# Antibody Fv design against a DUF2249 domain-containing protein

The target was a DUF2249 domain-containing protein from Hyphomicrobiales.

Target sequence: MTPIAAETERVIDIKDIDPRHRHMIIQQLVAHLAPGASLQLVVDHDPKPLRFQLEAKHGAHCQWTYLEQGPDIWRVRLQL

Starting Fv, numbered sequentially along each chain: VH: QVQLQESGPGLVAPSQSLSITCTVSGFSRTRSADNWVRQPPGKGLEWLGMIYSSGSTYYNSALKSRLSISKDNSKSQVFLKMNSLHTDDTARYYCAREDGAYMVYWGQGTTLTVSS VL: DIVLTQSPASLSASVGETVTITCRASGNDVYKSAWYQQKQGKSPQLLVYYLPFLADGVPSRFSGSGSGTQYSLKINSLQPDDFGSYYCQHNTLDSDTFGGGTKLEIK

Computed backbone of the complex, before any changes:
């Protein structure tokens, strides 16, 4: 039996994902988040276009919180 | 600064094959695609195809049967081959490297004339 | 394949005017849109990406917008350096398409 860490937050390092795949993959992950669940994104720049797309699709239902703001590492928490 | 330069034959007879080399210099750590785009004289841009850093290739569906894109990472080169040339293939051929999913770095282009 | 219909094909305008160029896609993901500028005799340059975001060094008088299947490039207060051709673009994981282009000429 796998231990159920009901509040284990996934951390996704997207720096190594080809940019054309990033937005699709992250949109799919957000679309399948359970209510109250969250994930973290780690990247090497401020991911403004991704934020713009997620806010346009989900509005206030998708919370965007910066956990780290560069200059070298950017970290964001996404929560529905 | 990433820089790209195309080199090709300039003039080719119909029915022959084209080979163009794109040489990439400067720093790049992105996991990005390289693209080939052409522009006939006085006309618009036409995408030909792309190669991802992984080596996966994709082509303009109308031209796919005549196109081949490859690369040599050890030489920082990307290659375009086009078979069965027509006079309509006369154009300036560009290579372009993506940054953030869009073509940020462009070469100057090289002109191909297909003429009997 | 996505078809892009760009309009107008040509446009004459004076310095200081505001112009708008429109692109209609057969698909409905305007967030995969971009605009390129090509000055006479030069290579294309990325201008706008992911709908409203300006490429590095692009003046704020350029703006992109859109919804549904249509997106636009707006140029406020045209400058002499803005004359040239403009292309919309849409990409997918495995393809790109350019619009037919708009030649922007000084009146």
């Amino acid at each position: 039996m796998t231990p159920i860490a009901a509040e284990t937050e996934r951390v996704i390092d997207i720096k190594d994902i080809d940019p054309r795949h990033r937005h699709m993959i992250i949109q799919q992950l957000v679309a399948h988040l359970a209510p109250g669940a969250s994930l973290q994104l780690v990247v090497d720049h401020d991911p403004k276009p991704l934020r713009f797309q997620l806010e346009a699709k989900h509005g206030a239902h998708c919370q965007w919180t910066y956990l780290e703001q560069g200059p070298d590492i950017w970290r964001v928490r996404l929560q529905l | 600064q990433v820089q790209l330069q195309e080199s090709g034959p300039g003039l080719v007879a119909p029915s022959q094959s084209l080979s163009i080399t794109c040489t990439v210099s400067g720093f790049s750590r992105t996991r990005s695609a390289d693209n080939w785009v052409r522009q006939p004289p006085g006309k618009g841009l036409e995408w030909l195809g792309m190669i991802y850093s992984s080596g996966s290739t994709y082509y303009n569906s109308a031209l796919k049967s005549r196109l081949s894109i490859s690369k040599d990472n050890s030489k920082s080169q990307v290659f375009l081959k086009m078979n069965s040339l027509h006079t309509d293939d006369t154009a300036r051929y560009y290579c372009a490297r993506e940054d953030g999913a869009y073509m940020v770095y462009w070469g100057q282009g090289t002109t191909l004339t297909v003429s009997s | 394949d996505i078809v892009l219909t760009q309009s107008p094909a040509s446009l004459s305008a004076s310095v200081g005017e505001t112009v708008t160029i429109t692109c209609r896609a057969s698909g409905n993901d305007v967030y995969k849109s971009a605009w390129y500028q090509q000055k006479q005799g030069k290579s294309p340059q990325l201008l706008v990406y992911y709908l409203p975001f300006l490429a590095d060094g692009v003046p704020s008088r350029f703006s992109g917008s859109g919804s549904g299947t249509q997106y636009s490039l707006k140029i406020n207060s045209l400058q002499p350096d803005d004359f040239g051709s403009y292309y919309c673009q849409h990409n997918t994981l495995d393809s790109d398409t350019f619009g037919g282009g708009t030649k922007l000429e000084i009146k």

All structures and binding changes described here came from computational prediction, and none was measured.

## Trial 1: heavy-chain M50Y / light-chain Y50N

Heavy-chain M50Y with light-chain Y50N was predicted to weaken binding greatly, so the starting design remained the baseline. Heavy-chain Met50 in CDR-H2 had rested against target Arg20, and light-chain Tyr50 in CDR-L2 against target His23 and Pro49. The variant could not be placed reliably. A rigid ring may have crowded the arginine, or the small asparagine may have left the helical surface uncovered.

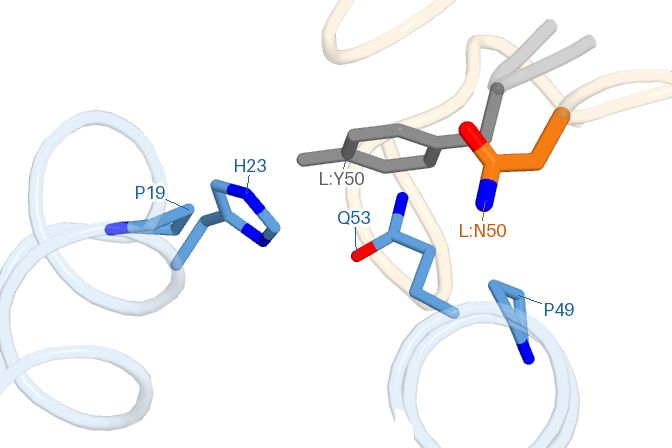
Light-chain Y50N near target Pro19, His23, Pro49 and Gln53, with the old side chain gray, the new one orange and target residues blue. Only one of the repeated predictions is pictured each time, with dashes for its possible hydrogen bonds; the discussion ignores those that don't recur across predictions.

## Trial 2: heavy-chain E98I / light-chain F53W

Combining heavy-chain E98I and light-chain F53W gave a far poorer predicted binder. Heavy-chain Glu98 in CDR-H3 had formed a salt bridge with target Arg20, which isoleucine cannot do. Light-chain Phe53 in CDR-L2 had lain against target Lys48, Pro49 and Phe52, where tryptophan would need more room. No dependable complex emerged, and either substitution could have been responsible.

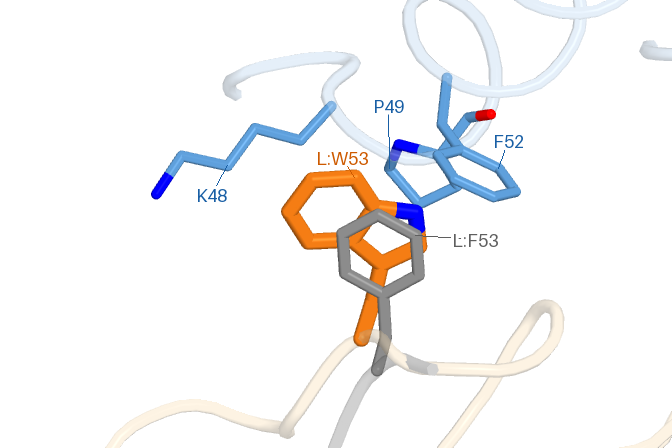
Light-chain F53W beside target Lys48, Pro49 and Phe52.

## Trial 3: heavy-chain G100P

Heavy-chain G100P was predicted to strengthen binding and became part of the baseline. Gly100 in CDR-H3 had only grazed target Pro19. Proline sat against target Pro19 and Arg22 and made a backbone hydrogen bond to target His45. Its ring probably added contact surface while holding the loop in a suitable shape.

Nearby, heavy-chain Ser54 gained a hydrogen bond to target Asp18, and heavy-chain Glu98 packed against target Arg20. Light-chain Tyr31, however, drew away from target Phe52 and Gln53.

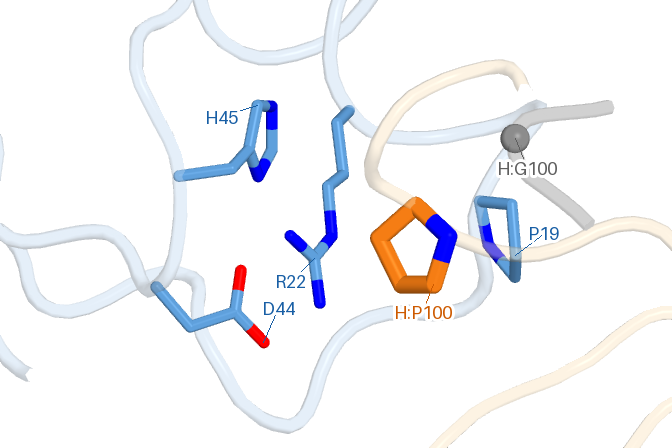
Heavy-chain G100P among target Pro19, Arg22, Asp44 and His45.

## Trial 4: heavy-chain P100G / light-chain N91L

Heavy-chain P100G together with light-chain N91L ranked far worse than the baseline. Restoring glycine removed the contacts with target Arg22 and His45 and left only a light touch on Pro19. Light-chain Leu91 in CDR-L3 lay against target Arg20, as asparagine had. Given trial 3, losing the proline likely explained at least part of the drop, while the leucine's share was unknown.

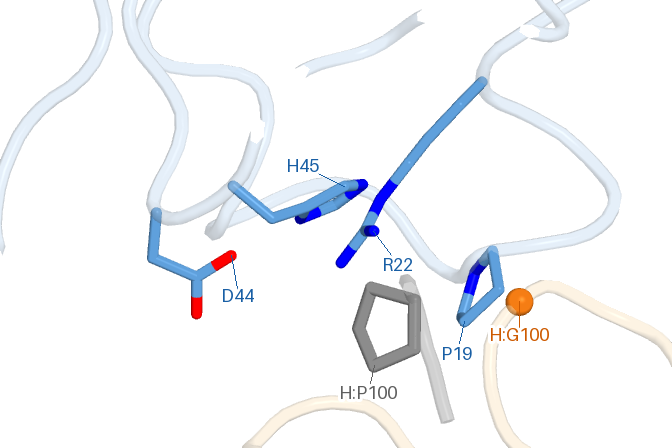
Heavy-chain P100G with target Pro19, Arg22, Asp44 and His45.

## Trial 5: light-chain D96Y

With light-chain D96Y, the Fv was expected to be a much weaker binder. Asp96 in CDR-L3 had joined heavy-chain Glu98 in forming salt bridges with target Arg20. The tyrosine variant had no trustworthy bound position. A large neutral ring was probably a poor replacement for a compact carboxylate beside the enclosed positive charge.

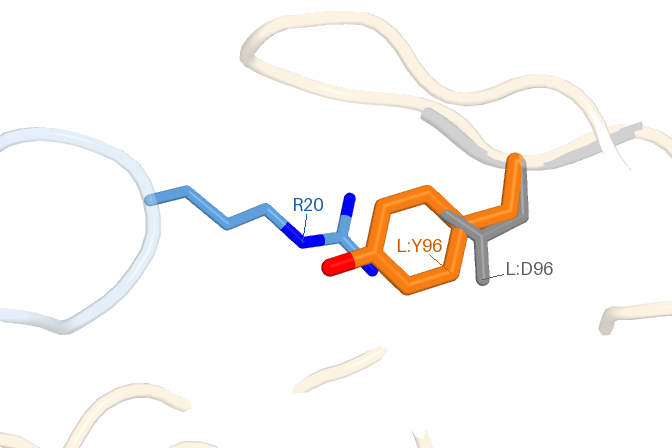
Light-chain D96Y near target Arg20, with the variant overlaid on the earlier design's pose.

## Trial 6: light-chain K32Y

Light-chain K32Y produced a better predicted binder and was carried forward. Lys32 in CDR-L1 had made no consistent contact with the target, and tyrosine only brushed target His23. So little contact did not explain the gain. Removing a positive charge near a target surface rich in arginine and histidine may have helped.

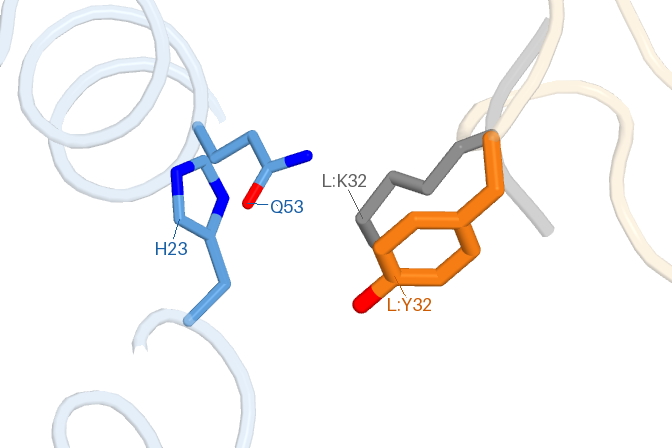
Light-chain K32Y beside target His23 and Gln53.

## Trial 7: heavy-chain E98Y / light-chain F53A

Heavy-chain E98Y paired with light-chain F53A was expected to reduce affinity sharply. Tyrosine removed the charge that heavy-chain Glu98 had offered target Arg20, and alanine removed the light-chain ring that had covered target Lys48, Pro49 and Phe52. The complex could not be modelled with confidence, and this trial did not separate the two effects.

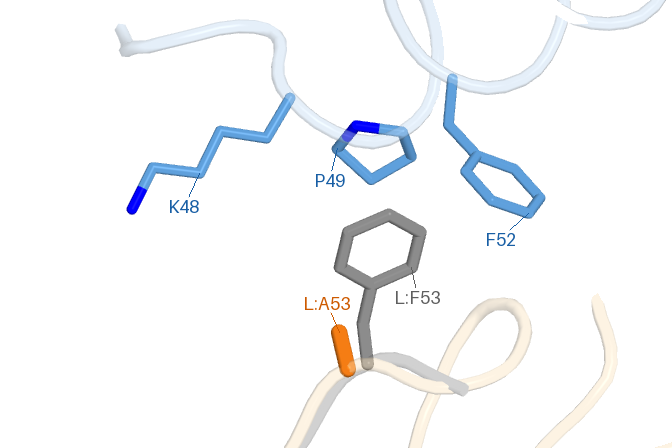
Light-chain F53A near target Lys48, Pro49 and Phe52, with the variant overlaid on the earlier design's pose.

## Trial 8: light-chain N91F

Light-chain N91F left predicted binding essentially unchanged and was not kept. Phenylalanine lay against target Arg20 just as asparagine had, suggesting that this position had room for a ring. Elsewhere, light-chain Tyr32 gained a hydrogen bond to target Gln53, while heavy-chain Arg31 lost its hydrogen bond to target Asp16 and its salt bridge with Asp18. Such gains and losses may have cancelled.

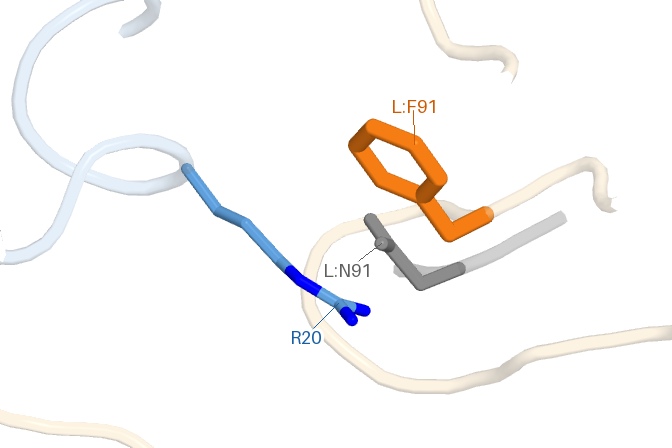
Light-chain N91F next to target Arg20.

## Trial 9: heavy-chain Y52F/S54N

Heavy-chain Y52F/S54N, both in CDR-H2, ranked worse. Phe52 preserved the tyrosine's packing against target Asp18, Arg20 and His21. Heavy-chain Ser54 had hydrogen-bonded to target Asp18 through both backbone and side chain, whereas asparagine scarcely reached it. The longer side chain may have disturbed the loop's close approach, although a cost from losing the tyrosine hydroxyl could not be excluded.

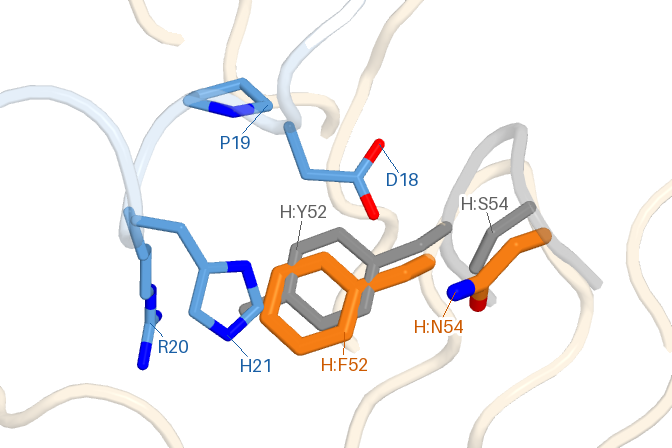
Heavy-chain Y52F/S54N with target Asp18, Pro19, Arg20 and His21.

## Trial 10: light-chain Y49E

A large loss of binding was predicted for light-chain Y49E. Tyr49, a framework residue just before CDR-L2, had rested on target Pro49, and the glutamate variant gave no reliable docking arrangement. Aromatic rings stack well against proline, while a carboxylate is costly to bury there. The tyrosine may also have supported the neighbouring loops.

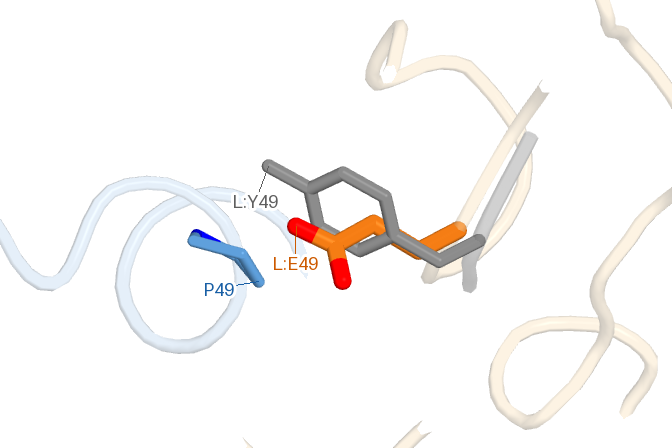
Light-chain Y49E beside target Pro49.

## Trial 11: heavy-chain Y102S

Heavy-chain Y102S made the Fv a far poorer predicted binder. Tyr102 in CDR-H3 had hydrogen-bonded to target His23 and lain against His23, His45 and Pro49. Serine kept no lasting contact, and heavy-chain Pro100 also lost its hold on target Arg22 and His45. Although serine has a hydroxyl too, it apparently lacked the reach and ring surface needed to span this site.

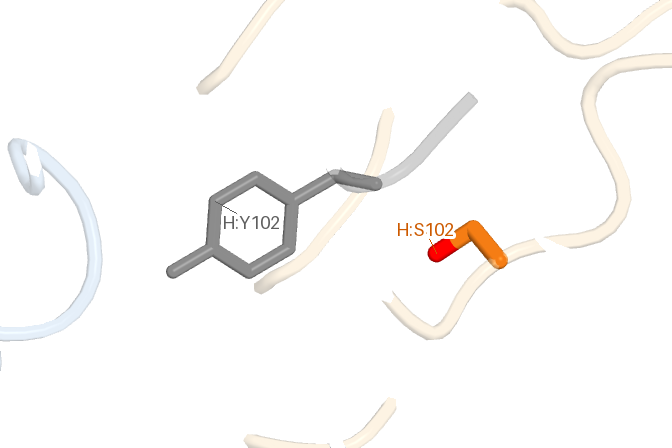
Heavy-chain Y102S, with the old binder overlaid on the new pose and no target residue close enough to be drawn.

## Trial 12: heavy-chain R31S

Heavy-chain R31S was expected to reduce affinity. Arg31 in CDR-H1 had stretched along target Asp16, Ile17 and Asp18, forming a salt bridge with Asp18. Serine retained the contact with Asp16, including the hydrogen bond to its backbone, but lost the rest. This acidic target loop seemed to favor a long, positively charged partner.

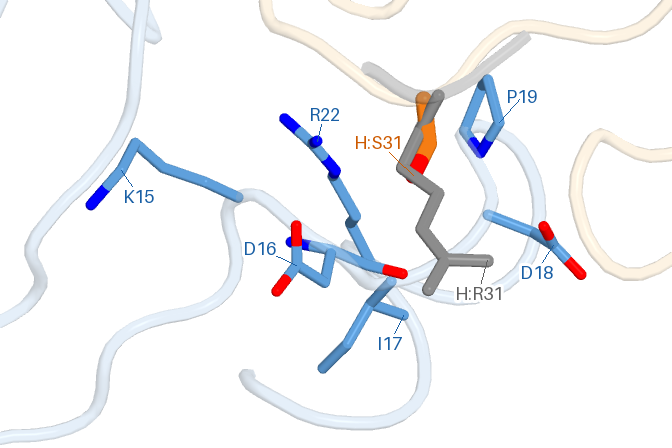
Heavy-chain R31S with target Lys15, Asp16, Ile17, Asp18, Pro19 and Arg22.

## Trial 13: light-chain F53G

Light-chain F53G ranked far worse. In place of phenylalanine's broad contact with target Lys48, Pro49 and Phe52, glycine made only a marginal approach to Phe52. Heavy-chain Tyr102 also lost contact with target His45. Made alone, this substitution showed that the position mattered in the predictions, probably because the phenyl ring covered a largely nonpolar face of the target helix.

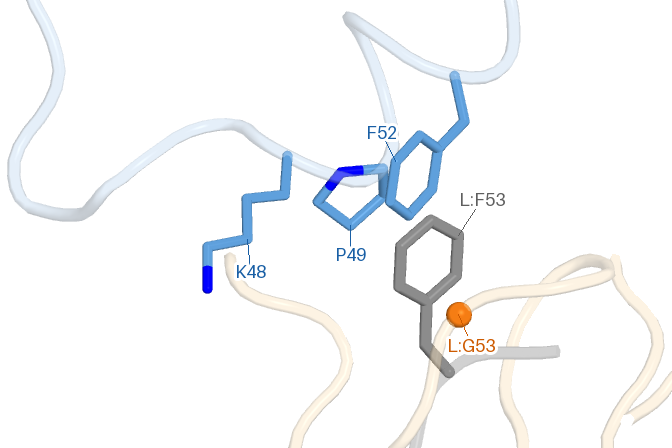
Light-chain F53G beside target Lys48, Pro49 and Phe52.

## Trial 14: heavy-chain S54A / light-chain Y31F

Heavy-chain S54A with light-chain Y31F was expected to enhance affinity, and both entered the baseline. Heavy-chain Ala54 gave up the side-chain hydrogen bond to target Asp18 but kept the backbone one, and heavy-chain Ser53 added another through its backbone. In CDR-L1, light-chain Tyr31 had merely skimmed target Gln53, whereas phenylalanine settled against His23, Pro49, Phe52 and Gln53. Light-chain Tyr32 also gained a hydrogen bond to target Gln53.

Without a hydroxyl to accommodate, the ring may have fitted more deeply between the target helices. Neither substitution was tried alone, so the credit could not be divided.

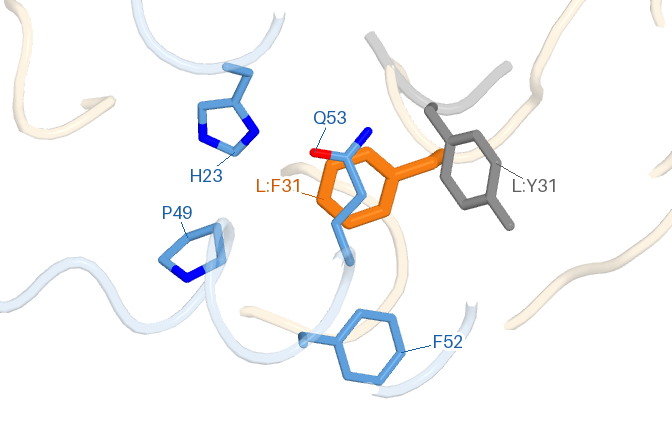
Light-chain Y31F among target His23, Pro49, Phe52 and Gln53.

## Trial 15: light-chain P52R

Light-chain P52R was predicted to weaken binding substantially. Arginine still touched target Phe52, as the CDR-L2 proline had, so the local contacts did not account for the result. Farther away, heavy-chain Arg31 and Ser53 lost their polar links to target Asp18, and heavy-chain Ala33 left target Pro19. Replacing the rigid proline with a long, charged residue may have shifted how the whole Fv sat.

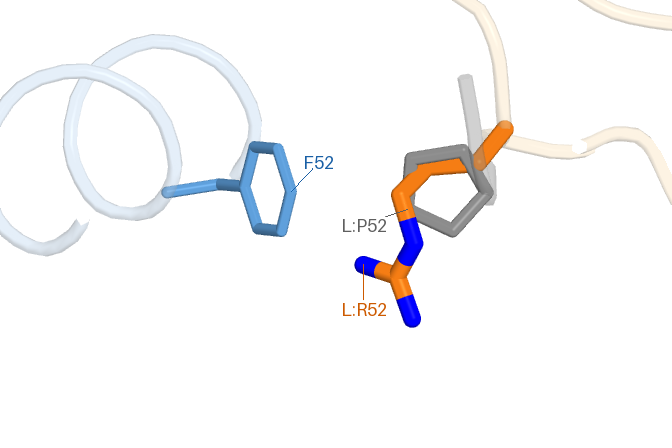
Light-chain P52R next to target Phe52.

## Trial 16: heavy-chain E98Y

On its own, heavy-chain E98Y was expected to give a much weaker binder. Glu98 had lain against target Pro19 and Arg20 and formed a salt bridge with the arginine. With tyrosine, no credible complex was obtained. This substitution could therefore have sufficed for the drop in trial 7. Together with the isoleucine variant of trial 2, it suggested a need for negative charge here.

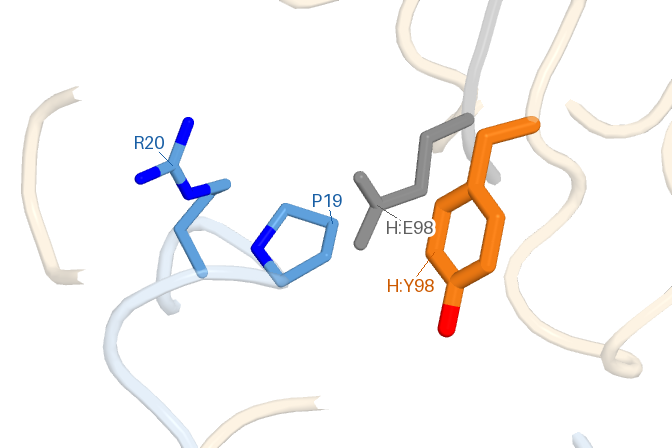
Heavy-chain E98Y beside target Pro19 and Arg20.

## Trial 17: heavy-chain P100R/Y102K

Heavy-chain P100R/Y102K ranked far below the baseline, with no dependable placement on the target. Pro100 and Tyr102 had together fitted CDR-H3 against target Pro19, Arg22, His23, His45 and Pro49. The substitutions replaced both rings with flexible, positive side chains near target Arg22. Lost shape and charge repulsion were both plausible causes, and the individual effects were unresolved.

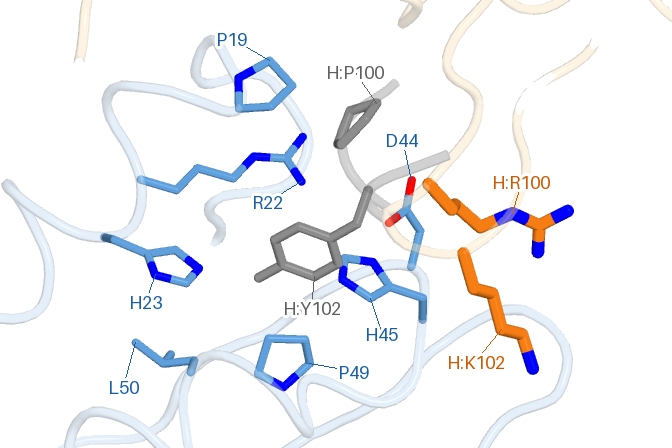
Heavy-chain P100R/Y102K with target Pro19, Arg22, His23, Asp44, His45, Pro49 and Leu50.

## Trial 18: heavy-chain S32L / light-chain S95I

The combination of heavy-chain S32L and light-chain S95I was a much poorer predicted binder. Heavy-chain Ser32 in CDR-H1 had lightly touched target Asp18 and Pro19, but leucine made no stable contact. Light-chain Ser95 in CDR-L3 had formed a backbone hydrogen bond to target Arg20, which was lost with isoleucine.

Heavy-chain Arg29 also lost a hydrogen bond to target Asp44, and heavy-chain Arg31 withdrew from target Ile17 and Asp18. New hydrogen bonds to target Arg20 and His21 evidently did not compensate. Either bulky replacement may have distorted its loop.

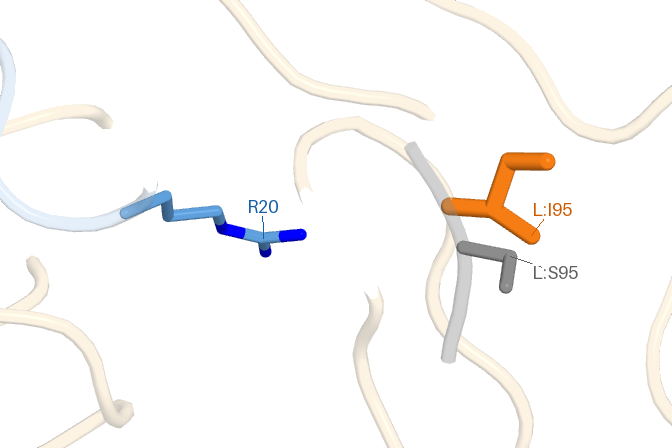
Light-chain S95I next to target Arg20.

## Final design and target preferences

The best design was the baseline from trial 14, carrying heavy-chain S54A/G100P and light-chain Y31F/K32Y. It ranked far better than the starting Fv, and its interface was predicted with confidence.

Final sequence: VH: QVQLQESGPGLVAPSQSLSITCTVSGFSRTRSADNWVRQPPGKGLEWLGMIYSAGSTYYNSALKSRLSISKDNSKSQVFLKMNSLHTDDTARYYCAREDPAYMVYWGQGTTLTVSS VL: DIVLTQSPASLSASVGETVTITCRASGNDVFYSAWYQQKQGKSPQLLVYYLPFLADGVPSRFSGSGSGTQYSLKINSLQPDDFGSYYCQHNTLDSDTFGGGTKLEIK

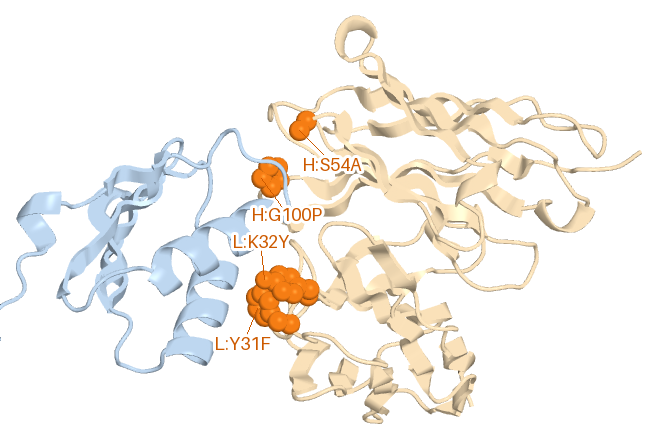
The whole final complex, with the target pale blue, the binder pale orange and side chains that differ from the start shown as orange spheres.

The predictions favored an acidic enclosure for target Arg20. Heavy-chain Glu98 and light-chain Asp96 supplied salt bridges, light-chain Thr92 and Ser95 added backbone hydrogen bonds, and heavy-chain Met50 and Tyr52 lined the site. The target's acidic loops took the opposite charge, with heavy-chain Arg31 at Asp18 and heavy-chain Arg29 at Asp44, though the latter was never varied. A small residue at heavy-chain position 54 appeared to let the backbone approach target Asp18.

The surface running from target Pro19 and His23 to His45, Pro49 and Phe52 favored rings. These were Pro100 and Tyr102 on the heavy chain, and Phe31, Tyr32, Tyr49, Tyr50, Pro52 and Phe53 on the light chain. The predictions argued against replacing these rings with small or charged residues, or exchanging either acid beside target Arg20 for a bulky neutral side chain. The gains came from designs that preserved this core and introduced rings where contact had been faint or absent.